# A minibinder on the helices and loop of an ANTAR domain

The binder covered a largely nonpolar surface of an ANTAR domain-containing protein from Streptomyces, formed by neighboring helices and a proline-rich loop. All structures and binding effects described here were predicted by computation, and none was measured.

Target sequence: MRSEAEDIAGRPGTVAEPQPAPAVPDREERLRLLQEEIAQLRHAIASRPVIDQARGILMATHCCTSEEAWAILREASQLSNTKLRLVATALVTGTRPDAPPPPPPIRTALRAALAHHLPEA

Starting binder, a three-helix protein of 69 residues: MSKKTILKSLKNFARWAKAQQLGLPPPKFVEEVSEEEGLEALEFLKKVYKKNPWMSEIVEELEEKLKKA

Backbone model:
């Protein structure tokens, strides 16, 4: 009867087994980025009615094109560090007959974006 | 800024304000606006926004632009 200790000592994997190239972290990072993009797109779709309303208000109140209105809203969002939907909501809400003005950071950002994109004639 | 552009802005602003008050969806933008329509819109906006300082300022700016046109 031969000794079994030599035959199947149960060595864990080879000591010098190379680690595979880290392609897996690249995939996990891509999945995370895609999941973030999907979440952002779903949020944008749900927010479209109020953003479209805000663009229309800017076009009517400031005599600008739809592309200019979009750029103004986007810049106002960036300047106020506030999500685009919330900037648009504050603008739309502020157009009610008795509404309080939008929060000061949003008002200031809107004024700056308007001045930047629509210089005085 | 052309008088035609200012009248168009006034009309579309008034149309939007009316829809908002009635709980209706935002109306489509109209491109052709007569002087009479624009002046009616201006008077409507003054009445609607007399208690809203931010919007009143915008309405006053449009009125001043119209006077200069």

The binder's helix 1 lay along target residues Ile57, Ala60 and Thr61, while its second and third helices and their connecting loop met the stretch from Leu91 to Pro102. Each trial was compared with the baseline, the best design up to that point.

## The border with Pro97

Trial 1 introduced Gln21→Glu, giving a binder predicted to be stronger than the starting design. Gln21, in helix 1, had only grazed the target's Pro97, and glutamate made no lasting contact. Elsewhere, binder Ser9 gained a hydrogen bond to the target's Thr61 backbone and binder Trp54 reached Pro101, while binder Ile58 left Thr61. At target Cys63, binder Lys8 replaced Met1. Any benefit was probably indirect, and Glu21 entered the baseline.

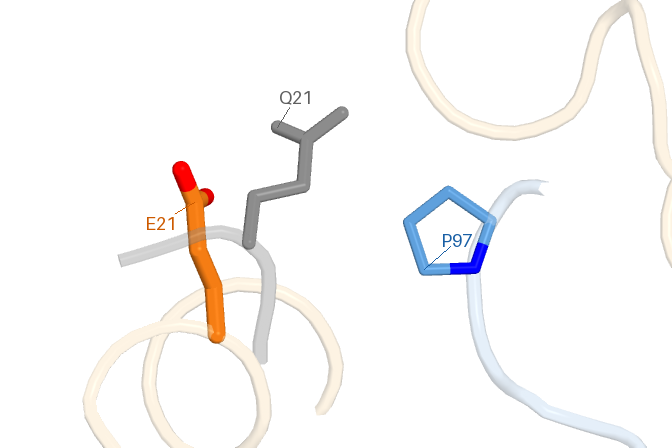
Gln21→Glu near Pro97, with the old side chain in gray, the new one in orange and target residues in blue. Throughout, dashed lines are the polar contacts of just the one model drawn; some don't hold up in repeat predictions, and the text doesn't count them.

Trial 2 combined Val48→Ile and Asn52→Val, and the predicted effect on binding was strongly negative. Asn52, in the loop after helix 2, had hydrogen-bonded to the target backbone at Gly94 and Arg96. Valine, lacking a side-chain amide, merely rested against Pro97, while Ile48 and the binder's Tyr49 loosened their hold on that proline. The missing hydrogen bonds were a plausible cause, although neither edit was tested alone.

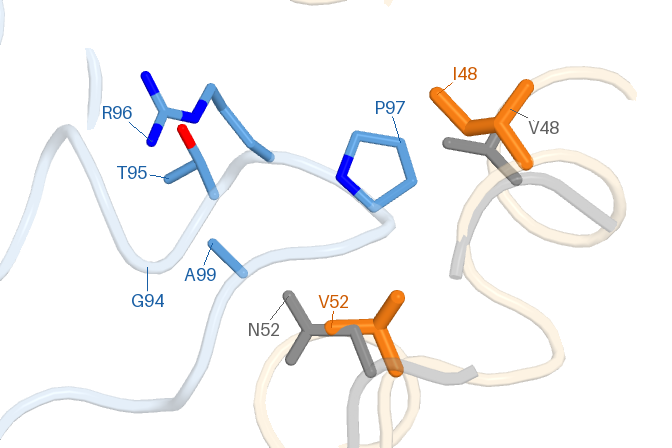
Asn52→Val and Val48→Ile beside target residues Gly94 to Pro97 and Ala99.

## Helix 1 at Ala60 and Thr61

In trial 3, Phe13→Tyr was predicted to reduce affinity sharply. Phe13 had leaned on the target's Thr61. Tyrosine kept this contact and added Ala60, but binder Gln20 lost its hydrogen bond to target Thr95. The added hydroxyl may have been awkward to accommodate against such small side chains.

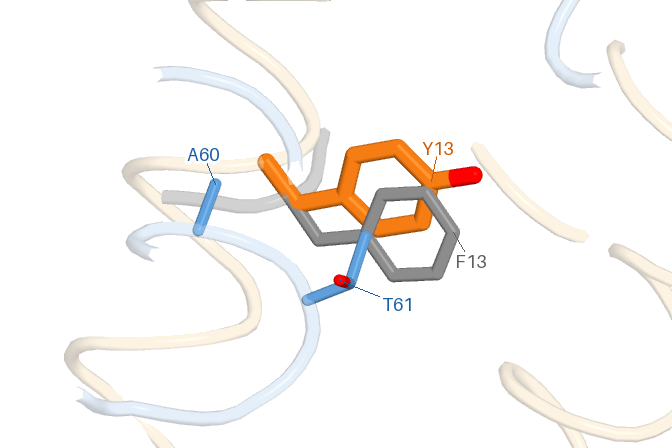
Phe13→Tyr with target residues Ala60 and Thr61.

Trial 4 joined Met1→Val, Ser9→Ala and Phe13→Tyr, and modeled binding strength seemed far lower than for the baseline. Val1 settled against the target's terminal Ala121, which methionine had only brushed. Ala9 could not reproduce serine's hydrogen bonds to the Ala60 and Thr61 backbone, and Tyr13 stayed on Thr61. Since tyrosine alone had been costly, the result said little about the other edits.

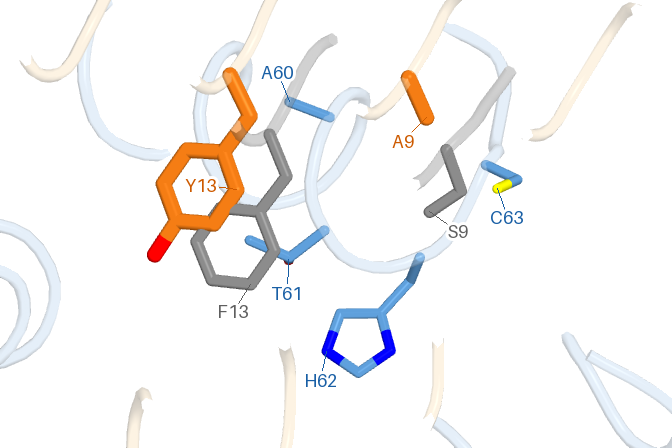
Ser9→Ala and Phe13→Tyr facing target residues Ala60 to Cys63.

## Both sides of the interface

When Val48→Glu and Trp54→Phe were modeled in trial 5, the complex was destabilized. Glu48 preserved valine's contact with the target's Pro97. Trp54, in helix 3, had spanned target residues Leu91, Gly94, Pro101, Pro102, Arg107 and Leu110, but the smaller phenyl ring missed Gly94 and Leu110. This suggested that the site suited a broad indole, though the new charge at position 48 could also have contributed.

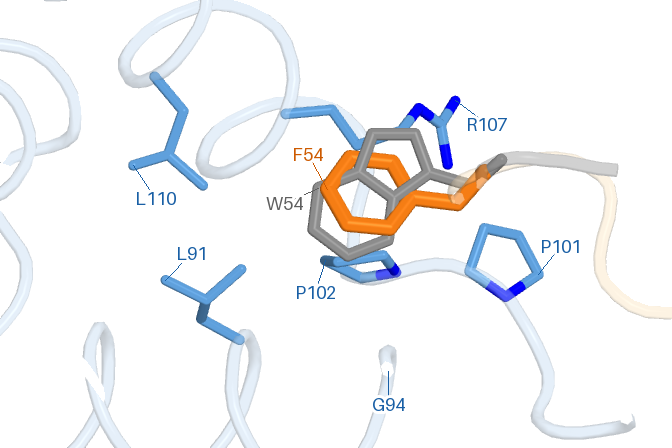
Trp54→Phe among target residues Leu91, Gly94, Pro101, Pro102, Arg107 and Leu110.

The binder with Phe29→Ala, in trial 6, was predicted to be weaker than the baseline. From the loop after helix 1, Phe29 had covered the target's Met59 and Ala60, whereas alanine made no persistent contact. Binder Lys8 also left Cys63, and Ser9 lost its bond to Thr61. Removing the ring probably uncovered a useful hydrophobic patch.

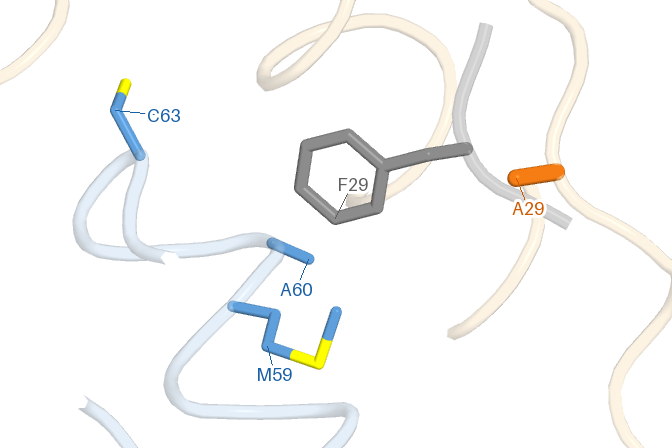
Phe29→Ala near target residues Met59, Ala60 and Cys63.

Trial 7 brought together Ser9→Tyr, Val48→Trp and Tyr49→Leu, with a strongly negative predicted effect on binding. Ser9 had bonded to the target backbone, Val48 had touched Pro97, and Tyr49 had lain against Thr95 and Pro97 while hydrogen-bonding to the Thr95 backbone. The variant could not be placed reliably on the target, so its contacts were unknown. Crowding by the new rings and loss of the Tyr49 hydroxyl were both possible explanations.

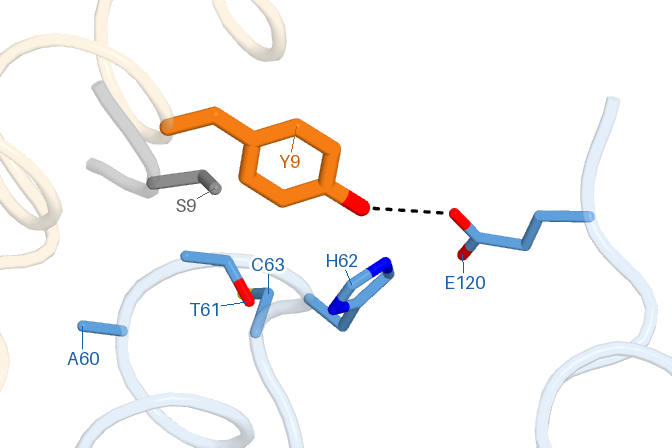
Ser9→Tyr with target residues Ala60 to Cys63 and Glu120.

In trial 8, Met55→Phe fell among the edits predicted to reduce affinity greatly. Met55, in helix 3, had rested on the target's Thr95, and phenylalanine also reached Ile57, Thr61 and Gly94. However, binder Phe29 came away from Met59 and Ala60, and binder Tyr49 no longer nestled against Thr95. A rigid ring apparently disturbed contacts that flexible methionine had allowed.

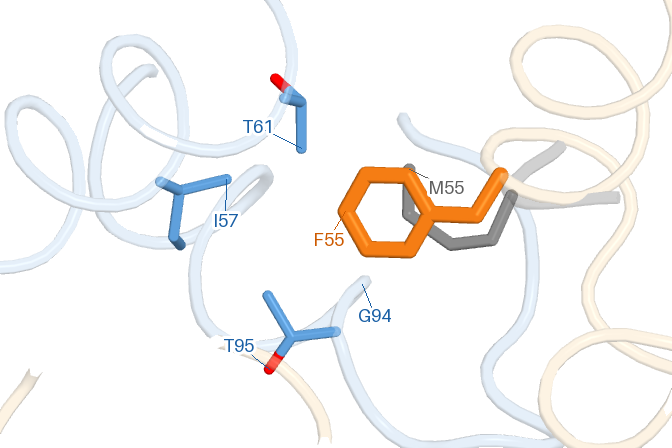
Met55→Phe amid target residues Ile57, Thr61, Gly94 and Thr95.

## Helix 1 and its neighbors

Trial 9 paired Trp16→Phe with Lys28→Glu, and predicted binding strength seemed higher than for the baseline. In that baseline, Trp16 had touched the target's Ile57, whereas Phe16 met both Ile57 and Thr95. Neither residue at loop position 28 held a steady contact. Binder Met1 and Ile58 regained Cys63 and Thr61, respectively, while the Lys8 contact and Ser9's bond to Thr61 lapsed. The smaller ring may have fitted better between the target helices, but the charge reversal might equally have helped. Both edits were carried forward.

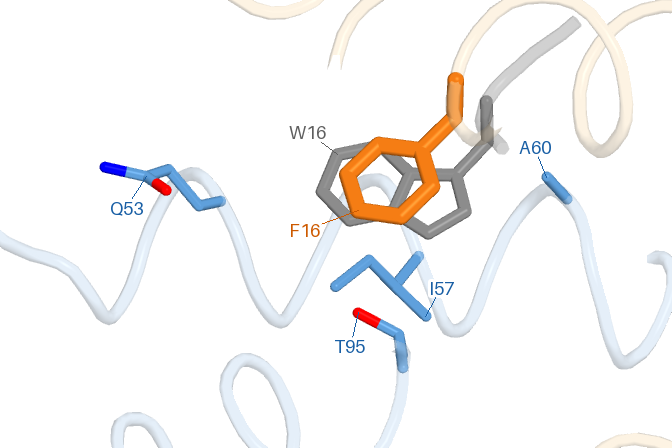
Trp16→Phe near target residues Gln53, Ile57, Ala60 and Thr95.

With Phe13→Leu modeled in trial 10, the complex was destabilized. Leucine retained phenylalanine's contact with the target's Thr61 and added Ala60. Binder Gln20 gained a hydrogen bond to the Val92 backbone, while binder Trp54 lost Leu110. These mixed changes did not clearly explain the decline.

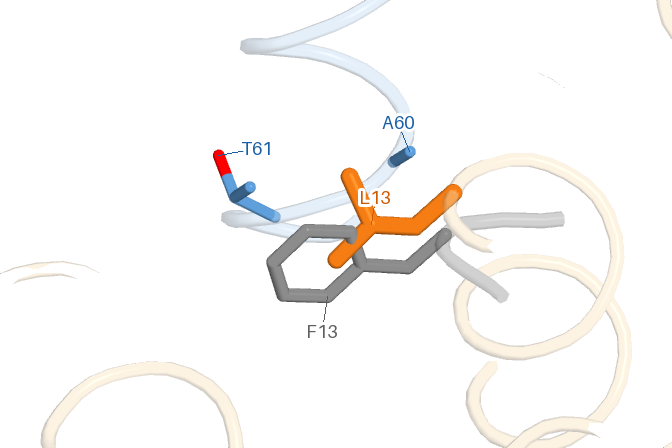
Phe13→Leu against target residues Ala60 and Thr61.

In trial 11, the binder with Gln20→Asn and Trp54→Phe was predicted to be much weaker than the baseline. Asn20 kept glutamine's hydrogen bond to the target's Thr95 but exchanged packing against Arg96 for a backbone hydrogen bond. Phe54 again missed Gly94 and Leu110. The repeated setback pointed toward the smaller ring, although it was never tested alone.

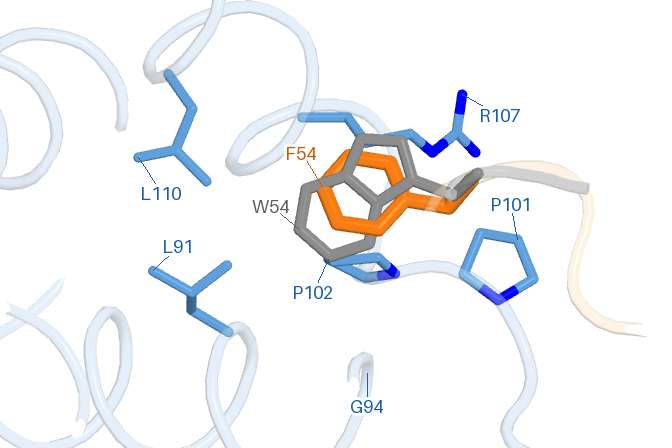
Trp54→Phe with target residues Leu91, Gly94, Pro101, Pro102, Arg107 and Leu110.

## Helix 3 and the contacts across from it

For Lys65→Glu in trial 12, the predicted effect on binding was negative. Lys65, late in helix 3, had only skimmed the target's Ala121, and glutamate made no stable contact. So faint a contact explained little, though an unfavorable change in charge was possible.

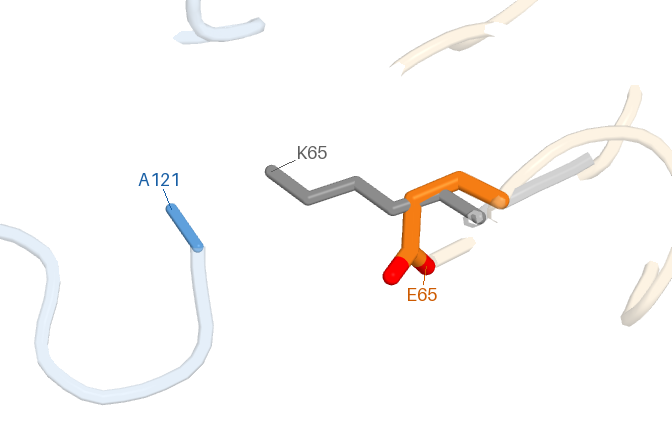
Lys65→Glu near the target's Ala121.

In trial 13, Ser9→Gly was predicted to be roughly neutral for affinity. Serine had touched the target's Ala60 and hydrogen-bonded to its backbone, while glycine scarcely reached it. That bond thus appeared dispensable, but the baseline kept serine.

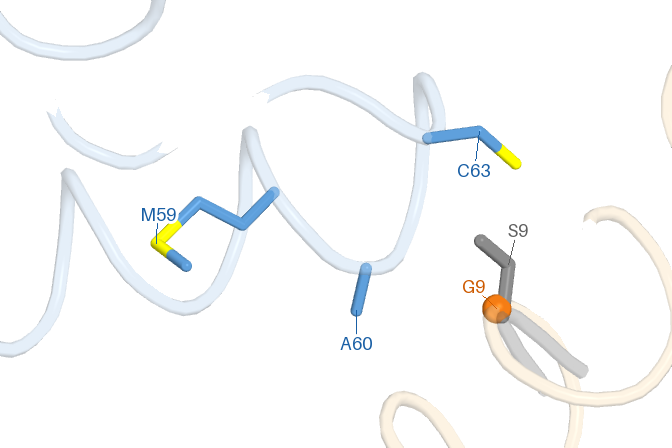
Ser9→Gly near target residues Met59, Ala60 and Cys63.

Trial 14 combined Gln20→Asp and Met55→Trp, and computed binding strength seemed far below the baseline's. Both original residues had engaged the target's Thr95, but the variant yielded no trustworthy binding arrangement. A bulky ring at position 55 may have been disruptive, as in trial 8, although the shorter, charged Asp20 could have shared the blame.

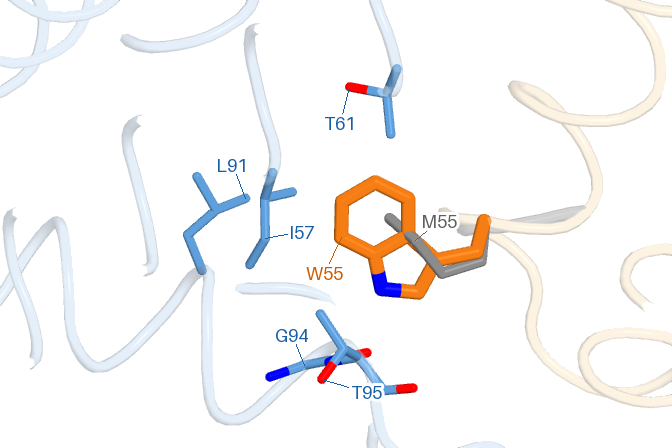
Met55→Trp with target residues Ile57, Thr61, Leu91, Gly94 and Thr95.

When Val48→Gln and Ile58→Val were modeled in trial 15, the complex was essentially unaffected. Gln48 still met the target's Pro97, Val58 still met Thr61, and binder Gln20 gained a bond to the Val92 backbone. These positions seemed to tolerate some variation, and the baseline was retained.

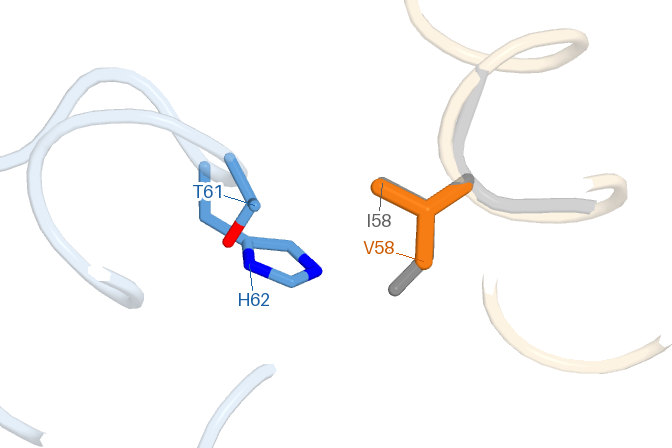
Ile58→Val beside target residues Thr61 and His62.

Trial 16 combined Phe13→Leu, Lys50→Pro and Glu61→Lys, giving a binder predicted to be stronger than the baseline. Leu13 again covered the target's Ala60 and Thr61, while binder positions 50 and 61 had no sustained target contact before or after. Binder Phe16 gained Gly56 and Ala60, Ser9 bonded to the Met59 backbone, and Trp54 lost Leu110. Because leucine alone had been unfavorable, the gain probably depended on one or both companion edits, perhaps through proline stiffening the loop or lysine altering the charge balance. All three were kept.

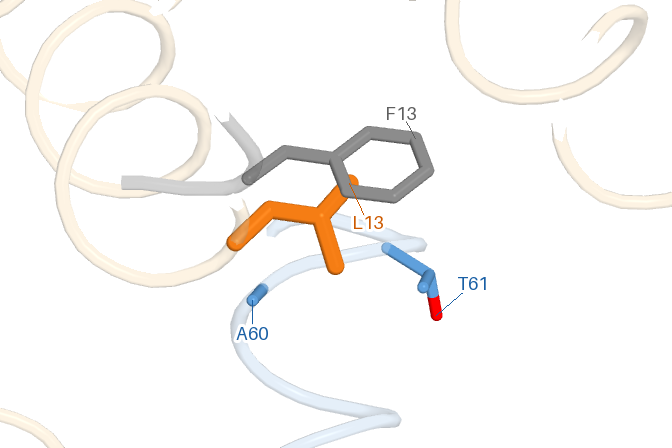
Phe13→Leu next to target residues Ala60 and Thr61.

## The interface as a whole

Trial 16 produced the best design, which carried Phe13→Leu, Trp16→Phe, Gln21→Glu, Lys28→Glu, Lys50→Pro and Glu61→Lys. It was predicted to bind far better than the starting design, with a confidently modeled interface in which binder Glu28 now lay against target Arg48.

Final sequence: MSKKTILKSLKNLARFAKAQELGLPPPEFVEEVSEEEGLEALEFLKKVYPKNPWMSEIVEKLEEKLKKA

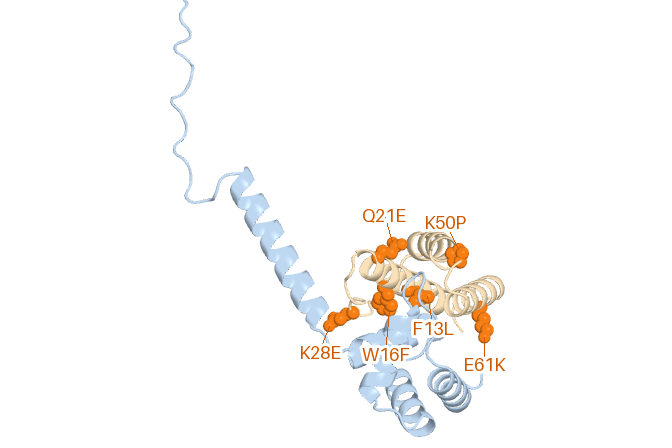
The final complex, with the target in pale blue, the binder in pale orange and side chains that differ from the start as orange spheres.

The predictions favored hydrophobic cover for the target helix from Gly56 to Thr61, supplied by binder Phe29, Phe16 and a nonpolar residue at position 13, where leucine was favored only alongside other edits. Across the interface, they favored a broad Trp54 over Leu91, Gly94 and the prolines, and a flexible Met55 against Thr95. Binder Gln20, Tyr49 and Asn52 supplied hydrogen bonds to the target's Gly94 to Arg96 segment and seemed worth preserving, although they were changed only in combinations.

Binder positions 9, 48 and 58 accepted glycine, glutamine and valine, respectively, with little predicted change. The models argued against tyrosine at 13, alanine at 29, aromatic rings at 55, glutamate at 65 and probably a smaller ring at 54. Overall, they favored side chains that fitted without displacing their neighbors over those that simply touched more of the target.